# Tuning a minibinder against an oyster perlucin-like protein

The starting design is a 76-residue minibinder with three helices, the second of which lies against a helix of perlucin-like protein from *Saccostrea cucullata*.

Target sequence: MSSCSEGWMQYLDHCYLLRTTPTSWDNAILQCQSLGSYLVEIETKEEDEWIRKIGALEIPSVNGIWTGGTVFGNEHSFIWNNSKKELNYTNWEENEPNNYGGNEDCLVIIVPDGNWYDEICDKQYQFVCEKKHPF

Starting design: QSFVFLTAGPTKEELKEAYKNAEGYSAENLRKRIEIAEEFMKENVPNYPEEEREGIIASLNTRLEALKELLEELEQ

Here is the predicted structure of the unmutated complex.
Amino acid sequence: MSSCSEGWMQYLDHCYLLRTTPTSWDNAILQCQSLGSYLVEIETKEEDEWIRKIGALEIPSVNGIWTGGTVFGNEHSFIWNNSKKELNYTNWEENEPNNYGGNEDCLVIIVPDGNWYDEICDKQYQFVCEKKHPF
Amino acid sequence: QSFVFLTAGPTKEELKEAYKNAEGYSAENLRKRIEIAEEFMKENVPNYPEEEREGIIASLNTRLEALKELLEELEQ
């Protein structure tokens, strides 16, 4: 039996939950927090590939996955919302982030390709919650 | 222990409707989804507990059937 809660999928030392009902970035943040978790923060290529696979496999309605990436400061620089760390590993699509329209402050992964885009935070996408593996 | 594909997953027809309504619906993206499902079956499924594999494979096959039918419809 996996050490992650029912409905959560273990990958390495973390547990992941895909929520397929599309919602805004702010609501995704709140839903992950209500589950004792946070919107996914992608630190490695391997984690990125894992998230792309589960998202692509479970997508019924929209082609994107919200992550915990958001803008900090006035230079349109992205950080991870929960850890407050600057992005280290990235997988931006060519010419992204482009801040189209001046208000694309949230990081979305577009599936099945898996490349990253900045996007209007009010758009509705599915999302992945992440938490450290419980004892 | 629990997986994203748990329990009574969508039917093939529900999946076909969902894929058709998804942003970015195209033959190219259907092919990429097929590749991902086949890759997951080959590379990731063997790492799950044996008692869970049959259900995961069944769920993946339902997705593959839906995707392949849609691809065939688009390419006719």
């Amino acid at each position: 039996m996996s050490s992650c809660s029912e409905g959560w999928m273990q990958y390495l030392d973390h547990c992941y939950l895909l929520r397929t009902t599309p919602t805004s970035w702010d609501n995704a943040i709140l839903q992950c927090q209500s589950l004792g978790s946070y919107l996914v923060e992608i630190e490695t290529k391997e984690e990125d590939e894992w998230i792309r696979k589960i998202g692509a496999l479970e997508i019924p309605s929209v082609n994107g996955i919200w992550t915990g990436g958001t803008v900090f400061g006035n230079e349109h620089s992205f950080i991870w919302n929960n850890s407050k760390k600057e992005l280290n590993y990235t997988n931006w699509e060519e010419n992204e982030p482009n801040n189209y329209g001046g208000n694309e402050d949230c990081l979305v992964i577009i599936v099945p390709d898996g490349n990253w885009y900045d996007e209007i935070c009010d758009k509705q996408y599915q999302f992945v919650c992440e938490k450290k593996h419980p004892f | 222990q629990s997986f994203v594909f748990l329990t009574a997953g969508p039917t093939k027809e529900e999946l076909k409707e969902a894929y058709k309504n998804a942003e970015g619906y195209s033959a190219e993206n259907l092919r990429k989804r097929i590749e991902i499902a086949e890759e997951f079956m080959k590379e990731n499924v063997p790492n799950y507990p044996e008692e869970e594999r049959e259900g995961i494979i069944a769920s993946l096959n339902t997705r593959l059937e839906a995707l392949k039918e849609l691809l065939e419809e688009l390419e006719q």

Residues belong to the binder unless marked as the target's. On helix 2, I36 and F40 rest against target K53 and L57, while E39, E43 and N44 make polar contacts with that lysine. K32 pairs with target D113, and the N-terminal loop reaches target M9, L57 and E58.

All structures and binding effects here are computed, and only experiments could confirm them. Each mutant is built from and compared with the reference, the best design so far.

## F5H, L6H, A18V and N29W

F5 lies against target L57 and E58, N29 meets target P112, A18 grazes target P60, and L6 has no steady partner. Applied together, these replacements yield a much looser predicted binder. No reliable pose emerges, perhaps because histidine covers a leucine less well than phenylalanine does, or because tryptophan crowds the interface.

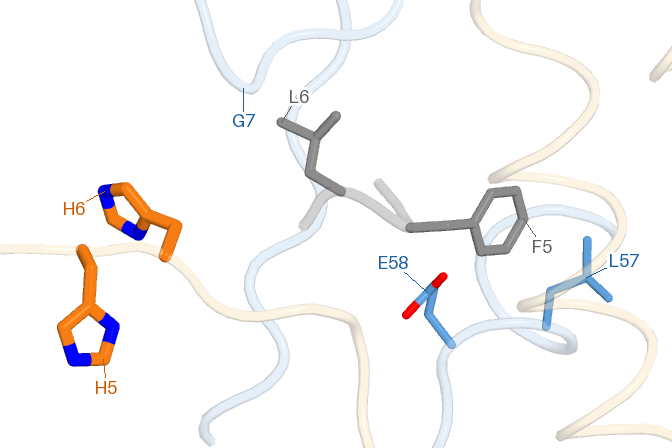
F5H and L6H are overlaid on the earlier pose, with old side chains gray, new ones orange, and target G7, L57 and E58 blue. In every panel, a dashed line is a polar contact in that particular model; the text counts only contacts that most of the models share.

## S2T, I36T, A37D and E39Q

I36 nestles among target R52, K53, A56, L57 and P112, and E39 pairs with target K53. S2 brushes target G7 and W8, and A37 brushes target L57. The computed binding call is a large loss, with no dependable pose. Adding polarity beside a hydrophobic patch while removing a salt bridge is a plausible cause.

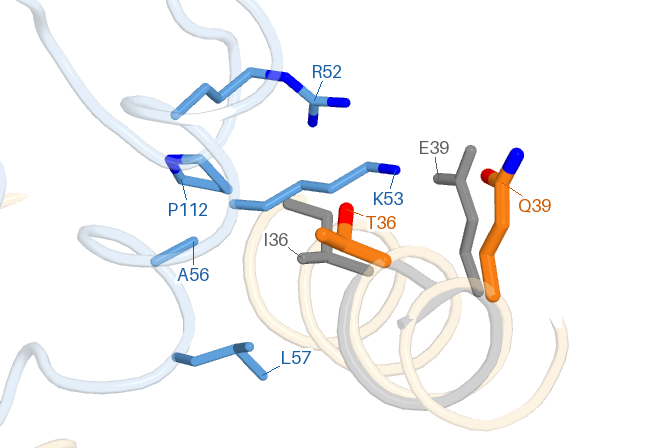
I36T and E39Q are overlaid on the earlier pose near target K53, A56 and L57.

## Q1E, T7N, A18S and N44E

N44 hydrogen-bonds to target K53. Q1 skims target C4 and W8, A18 skims target P60, and T7 has no lasting contact. Grafting these replacements onto the reference improves its predicted grip, and all four are carried forward. E44 now forms a salt bridge with target K53, the likeliest benefit, since S18 makes only glancing contacts and E1 and N7 hold none.

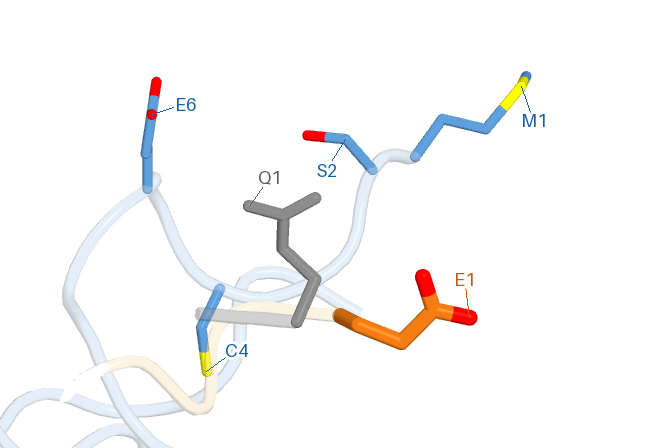
Q1E is shown with target M1, S2, C4 and E6.

## Y19L and R63S

R63, on helix 3, bonds to the backbone of target L57 and pairs with target E58. Y19, on helix 1, grazes target L57. The mutant is expected to lose considerable affinity. L19 settles against target I59, but S63 only brushes it, and L60 leaves target L57. Serine presumably lacks the reach and charge to stand in for arginine.

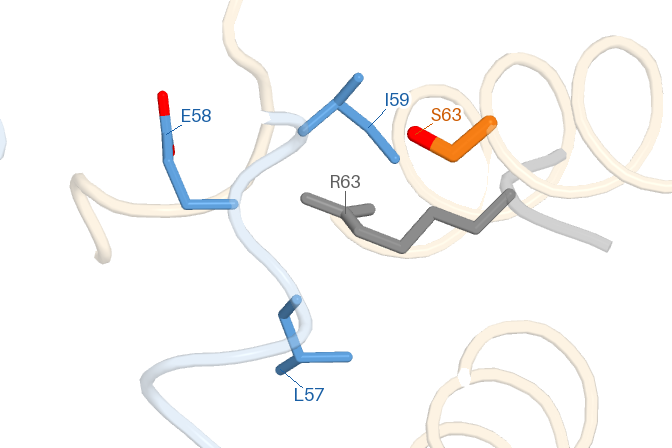
R63S is shown with target L57, E58 and I59.

## F5M, E23F, E39W and Y48L

In the reference, F5 covers target M9, I54, L57 and E58. E23 meets target N63, E39 pairs with target K53, and Y48 grazes target M9. The predicted verdict is a severely impaired binder. Its placement is uncertain, though trading two acids for bulky rings could cost both fit and charge pairing.

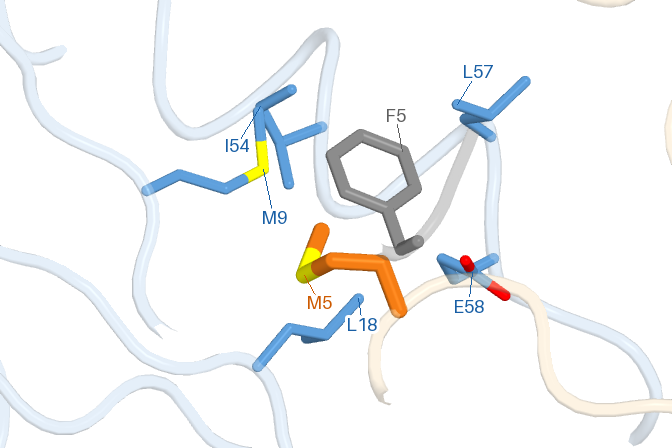
F5M is shown with target M9, I54, L57 and E58.

## E1D, E23M, E44M and R63N

E44 and R63 form salt bridges with target K53 and E58, respectively. E23 touches target N63, and E1 has no steady partner. These replacements yield a far looser binder in the model. No clear pose remains, possibly because neutral side chains cannot sustain either bridge.

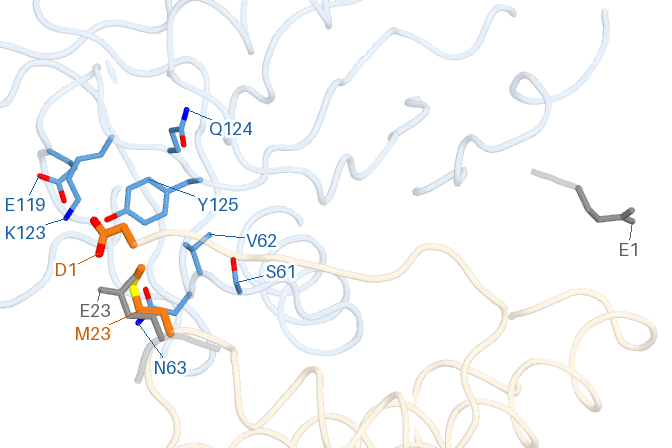
E1D and E23M are overlaid on the earlier pose near target S61, V62 and N63.

## F5M, Y19G, E44L and L60A

F5, L60 and, more lightly, Y19 converge on target L57, while E44 pairs with target K53. The binding call is a large predicted loss, without a trustworthy pose. The mutant probably uncovers the target leucine, and L44 offers no charge to the lysine.

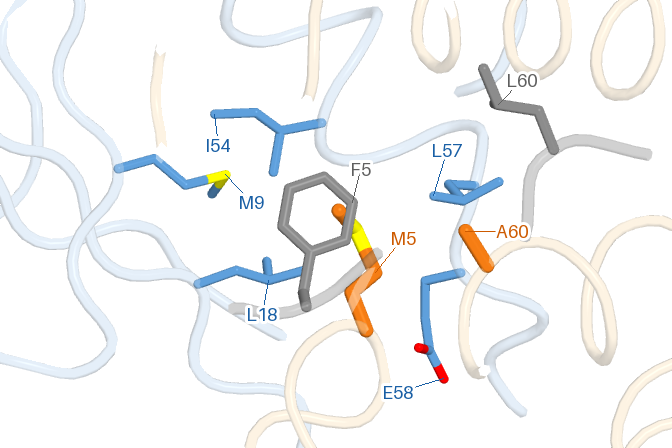
F5M and L60A are shown with target M9, I54 and L57.

## Y19H and L60M

L60 rests on target L57 from helix 3, and Y19 just reaches it from helix 1. Grafting in this pair greatly loosens the modelled grip and leaves the pose unresolved. Methionine is still hydrophobic, so its different shape, or the polarity of histidine, may be at fault.

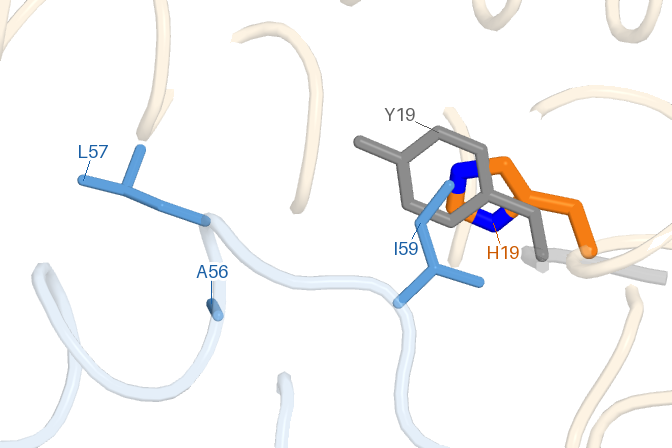
Y19H is shown with target A56, L57 and I59.

## E23R, N29Q, K32I and A37V

N29 and K32 lean on target P112, with K32 also bridging to target D113. E23 meets target N63, and A37 skims target L57. This mutant is predicted to lose much of its affinity. It finds no convincing pose, which could reflect the charge reversed at position 23 or the charge removed at 32.

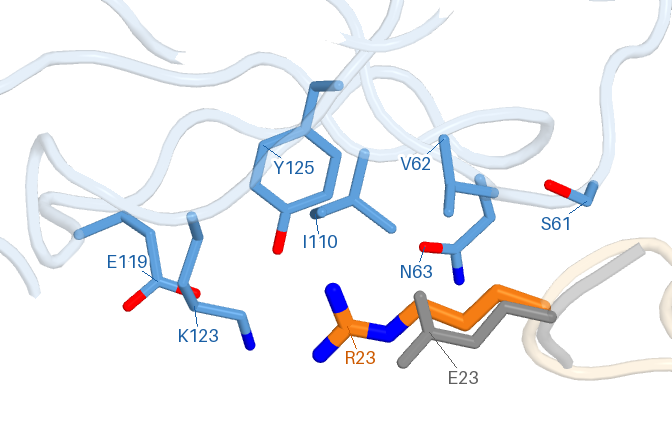
E23R is overlaid on the earlier pose near target S61, V62 and N63.

## K32F, R33Y, F40M and E44F

Along helix 2, K32 pairs with target D113, R33 bonds to the backbone of target A56, F40 covers target K53 and L57, and E44 pairs with target K53. The computed verdict is a greatly impaired binder with no settled pose. Aromatic rings cannot reproduce the salt bridges, which probably contributes.

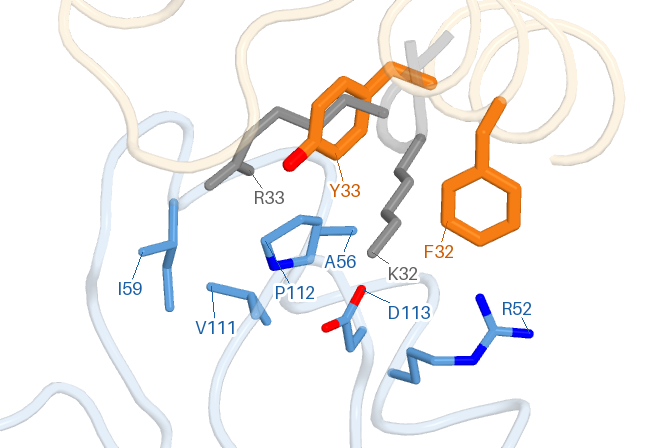
R33Y and K32F are shown with target A56, P112 and D113.

## F3W, F5H, E23L and F40M

F3 and F5 share target M9, F5 and F40 share target L57, and E23 meets target N63. Applied to the reference, these replacements yield a looser predicted binder, and the pose shifts.

W3 spreads over target G7, M9, L18 and L57 as H5 disengages. L23 keeps target N63, and M40 meets target M9 and K53. R33 exchanges its bond to target A56 for a salt bridge with target E58. The new contacts apparently fall short of those surrendered.

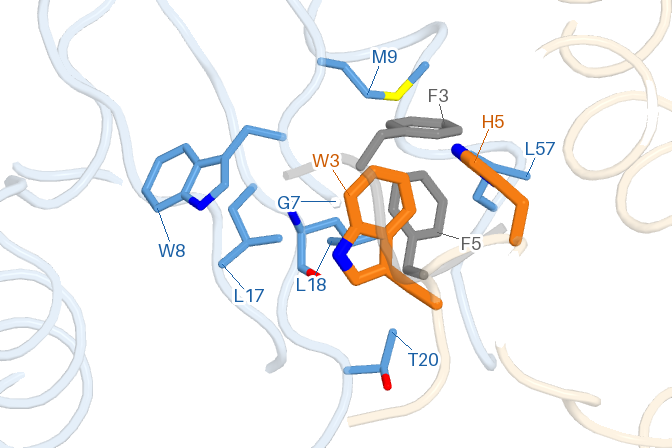
F3W and F5H appear near target M9, L18 and L57, with the old binder overlaid on the new pose.

## L6D, N21F, E23D and I36Y

I36 sits among target R52, K53, A56 and P112, and E23 meets target N63. L6 grazes target E58, and N21 grazes target S61. The modelled call is a heavy loss of binding, with no reliable placement. Tyrosine may overfill the isoleucine's site, and D6 may repel target E58.

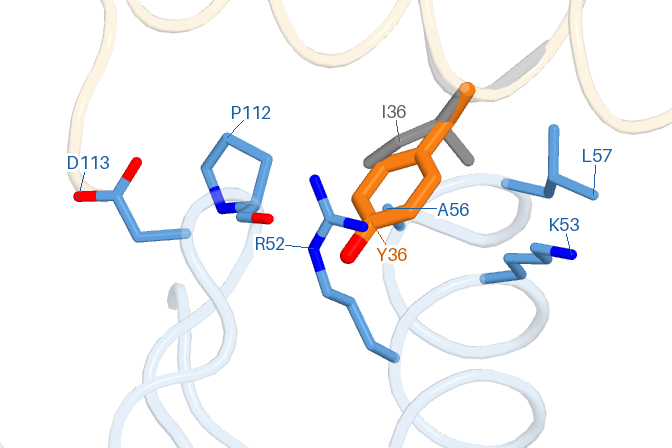
I36Y is overlaid on the earlier pose near target R52, A56 and P112.

## L6V, K32T, I36V and E44A

K32 and E44 pair with target D113 and K53, on either side of the site that I36 fills. L6 lightly touches target E58. Grafting on these smaller residues sharply loosens the predicted grip. The pose is uncertain, and the missing charges could explain the result whether or not valine is tolerated.

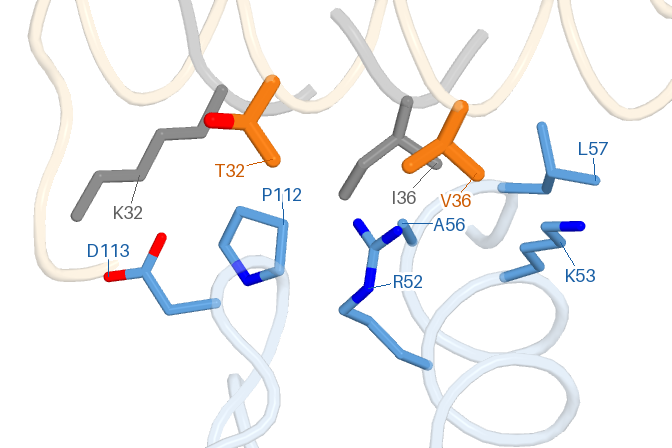
I36V and K32T are shown with target K53, P112 and D113.

## E1Q, L6P, M41A and L64R

Apart from L6 brushing target E58, none of these residues keeps contact with the target. The mutant is predicted to gain affinity and becomes the reference, restoring the original Q1.

The new residues add no direct contacts. Elsewhere, Y19 gains a hydrogen bond to the backbone of target L57, and Y48 gains one to target W50, while F5 leaves target M9 and both F40 and L60 leave target L57. A stiffer loop or repacked helices may reposition the tyrosines.

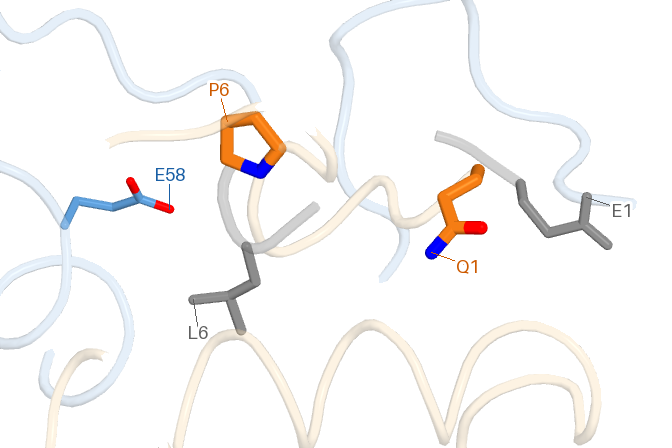
E1Q and L6P appear with target E58, with the old binder overlaid on the new pose.

## V4S, L15F, E35K and A37V

A37 now sits against target L57. V4 skims target M9 and E58, L15 skims target I59, and E35 has no steady partner. The predicted verdict is a badly impaired binder. F15 gains packing against target I59, but I36 loses target L57, V37 only grazes it, and both tyrosine hydrogen bonds disappear. Branched valine may disturb the seating of helix 2.

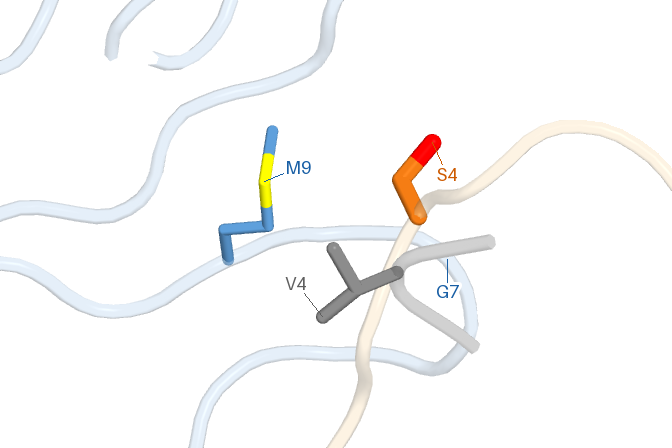
V4S appears near target G7 and M9, with the old binder overlaid on the new pose.

## R31K and N47E

Both positions lie on helix 2, without lasting target contact. The replacements yield a much looser binder by prediction. Neither new residue engages the target, yet Y19 loses its bond to target L57, E23 leaves target V62, and I36 leaves target P112. F40 and L60 return to target L57. The effect seems indirect, and the contacts do not reveal its origin.

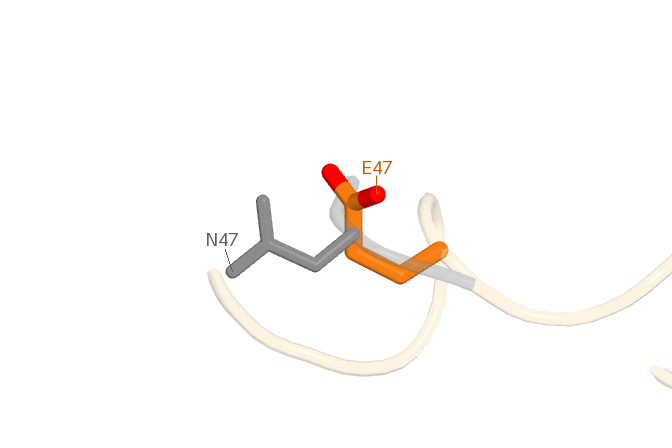
N47E is shown with no target residue close enough to draw.

## N47E and T62I

Neither N47 nor T62, on helix 3, has a steady target partner. The computed binding call is a loss. Both positions stay out of contact, while S18 gains target I59 and E23 loses target V62. N47E is common to this mutant and the previous one, making it a suspect, though the mechanism is unclear.

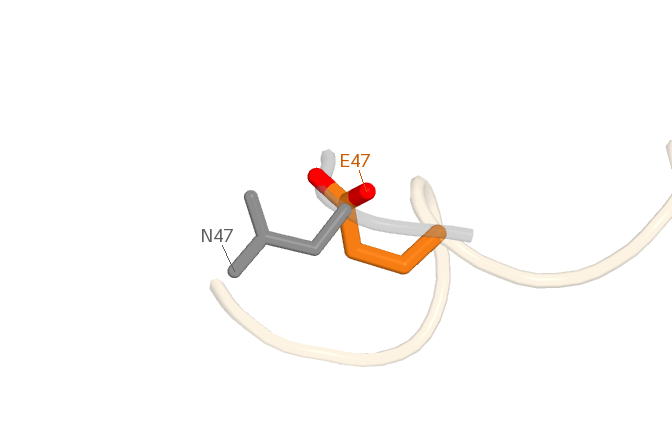
N47E is drawn without any nearby target residue.

## P10M and T62I

P10, in the loop before helix 1, rests on target I59, while T62 makes no steady contact. Grafting on this pair greatly improves the predicted grip, and both replacements are kept.

Neither M10 nor I62 holds the target. Instead, S2 gains a backbone-to-backbone hydrogen bond with target Q10, F3 reaches target W50, and P6 reaches target L18. R33 leaves target P112, and R63 loses its bond to target L57. Removing proline may free the loop to lie along the target, although neither replacement is tested alone.

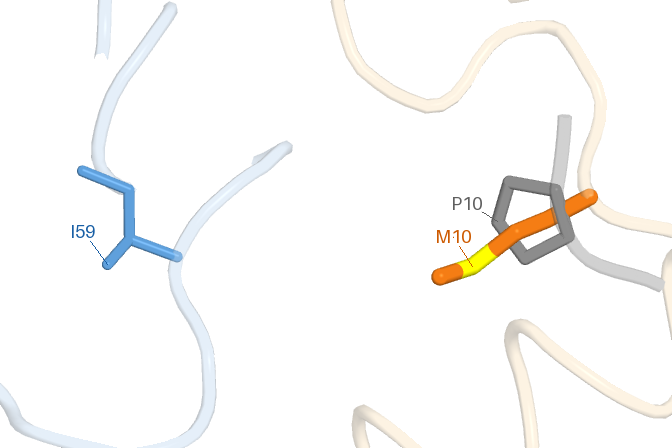
P10M is shown with target I59.

## The resulting design

This last mutant is the best overall and is predicted to bind far better than the start, with a confidently modelled interface. It carries L6P, T7N, P10M, A18S, M41A, N44E, T62I and L64R.

Final design: QSFVFPNAGMTKEELKESYKNAEGYSAENLRKRIEIAEEFAKEEVPNYPEEEREGIIASLNIRREALKELLEELEQ

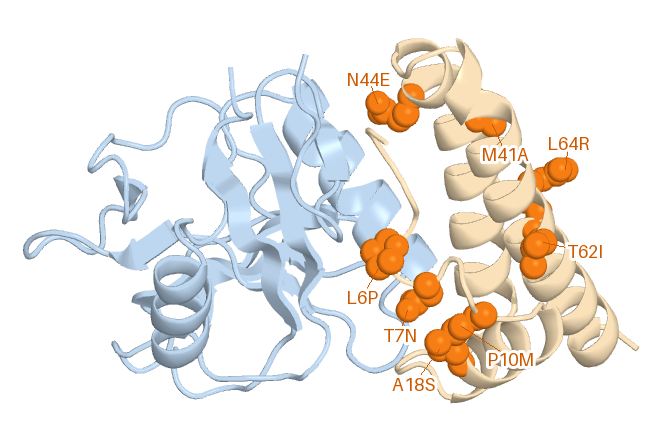
The final complex shows the target in pale blue and the binder in pale orange, with changed side chains as orange spheres.

## What this target wants from a binder

The predictions favor a hydrophobic center bordered by complementary charges. I36 fits among target R52, K53, A56, L57 and P112, with F40 alongside on target K53 and I54, and a small alanine at 37. Acids at 43 and 44 pair with target K53, while basic K32 and R63 pair with target D113 and E58. Y19, E23 and R33 add hydrogen bonds to the target backbone.

They also favor a closely seated N-terminal loop. Aromatic F3 covers target M9, W50 and I54, F5 covers target L57 and E58, and P6 meets target M9 and L18. Around them, S2 and Y48 bond to target Q10, and N7 bonds to target E58.

The changes to avoid, by these predictions, are neutralizing positions 32, 44 or 63, resizing I36 or making it polar, and replacing F5, Y19 or E23. N47E also deserves caution. Because every mutant combines replacements, these preferences are inferences. The predicted gains come from preserving the central side chains while adding an acid beside target K53 and adjusting the loop and helices that present them.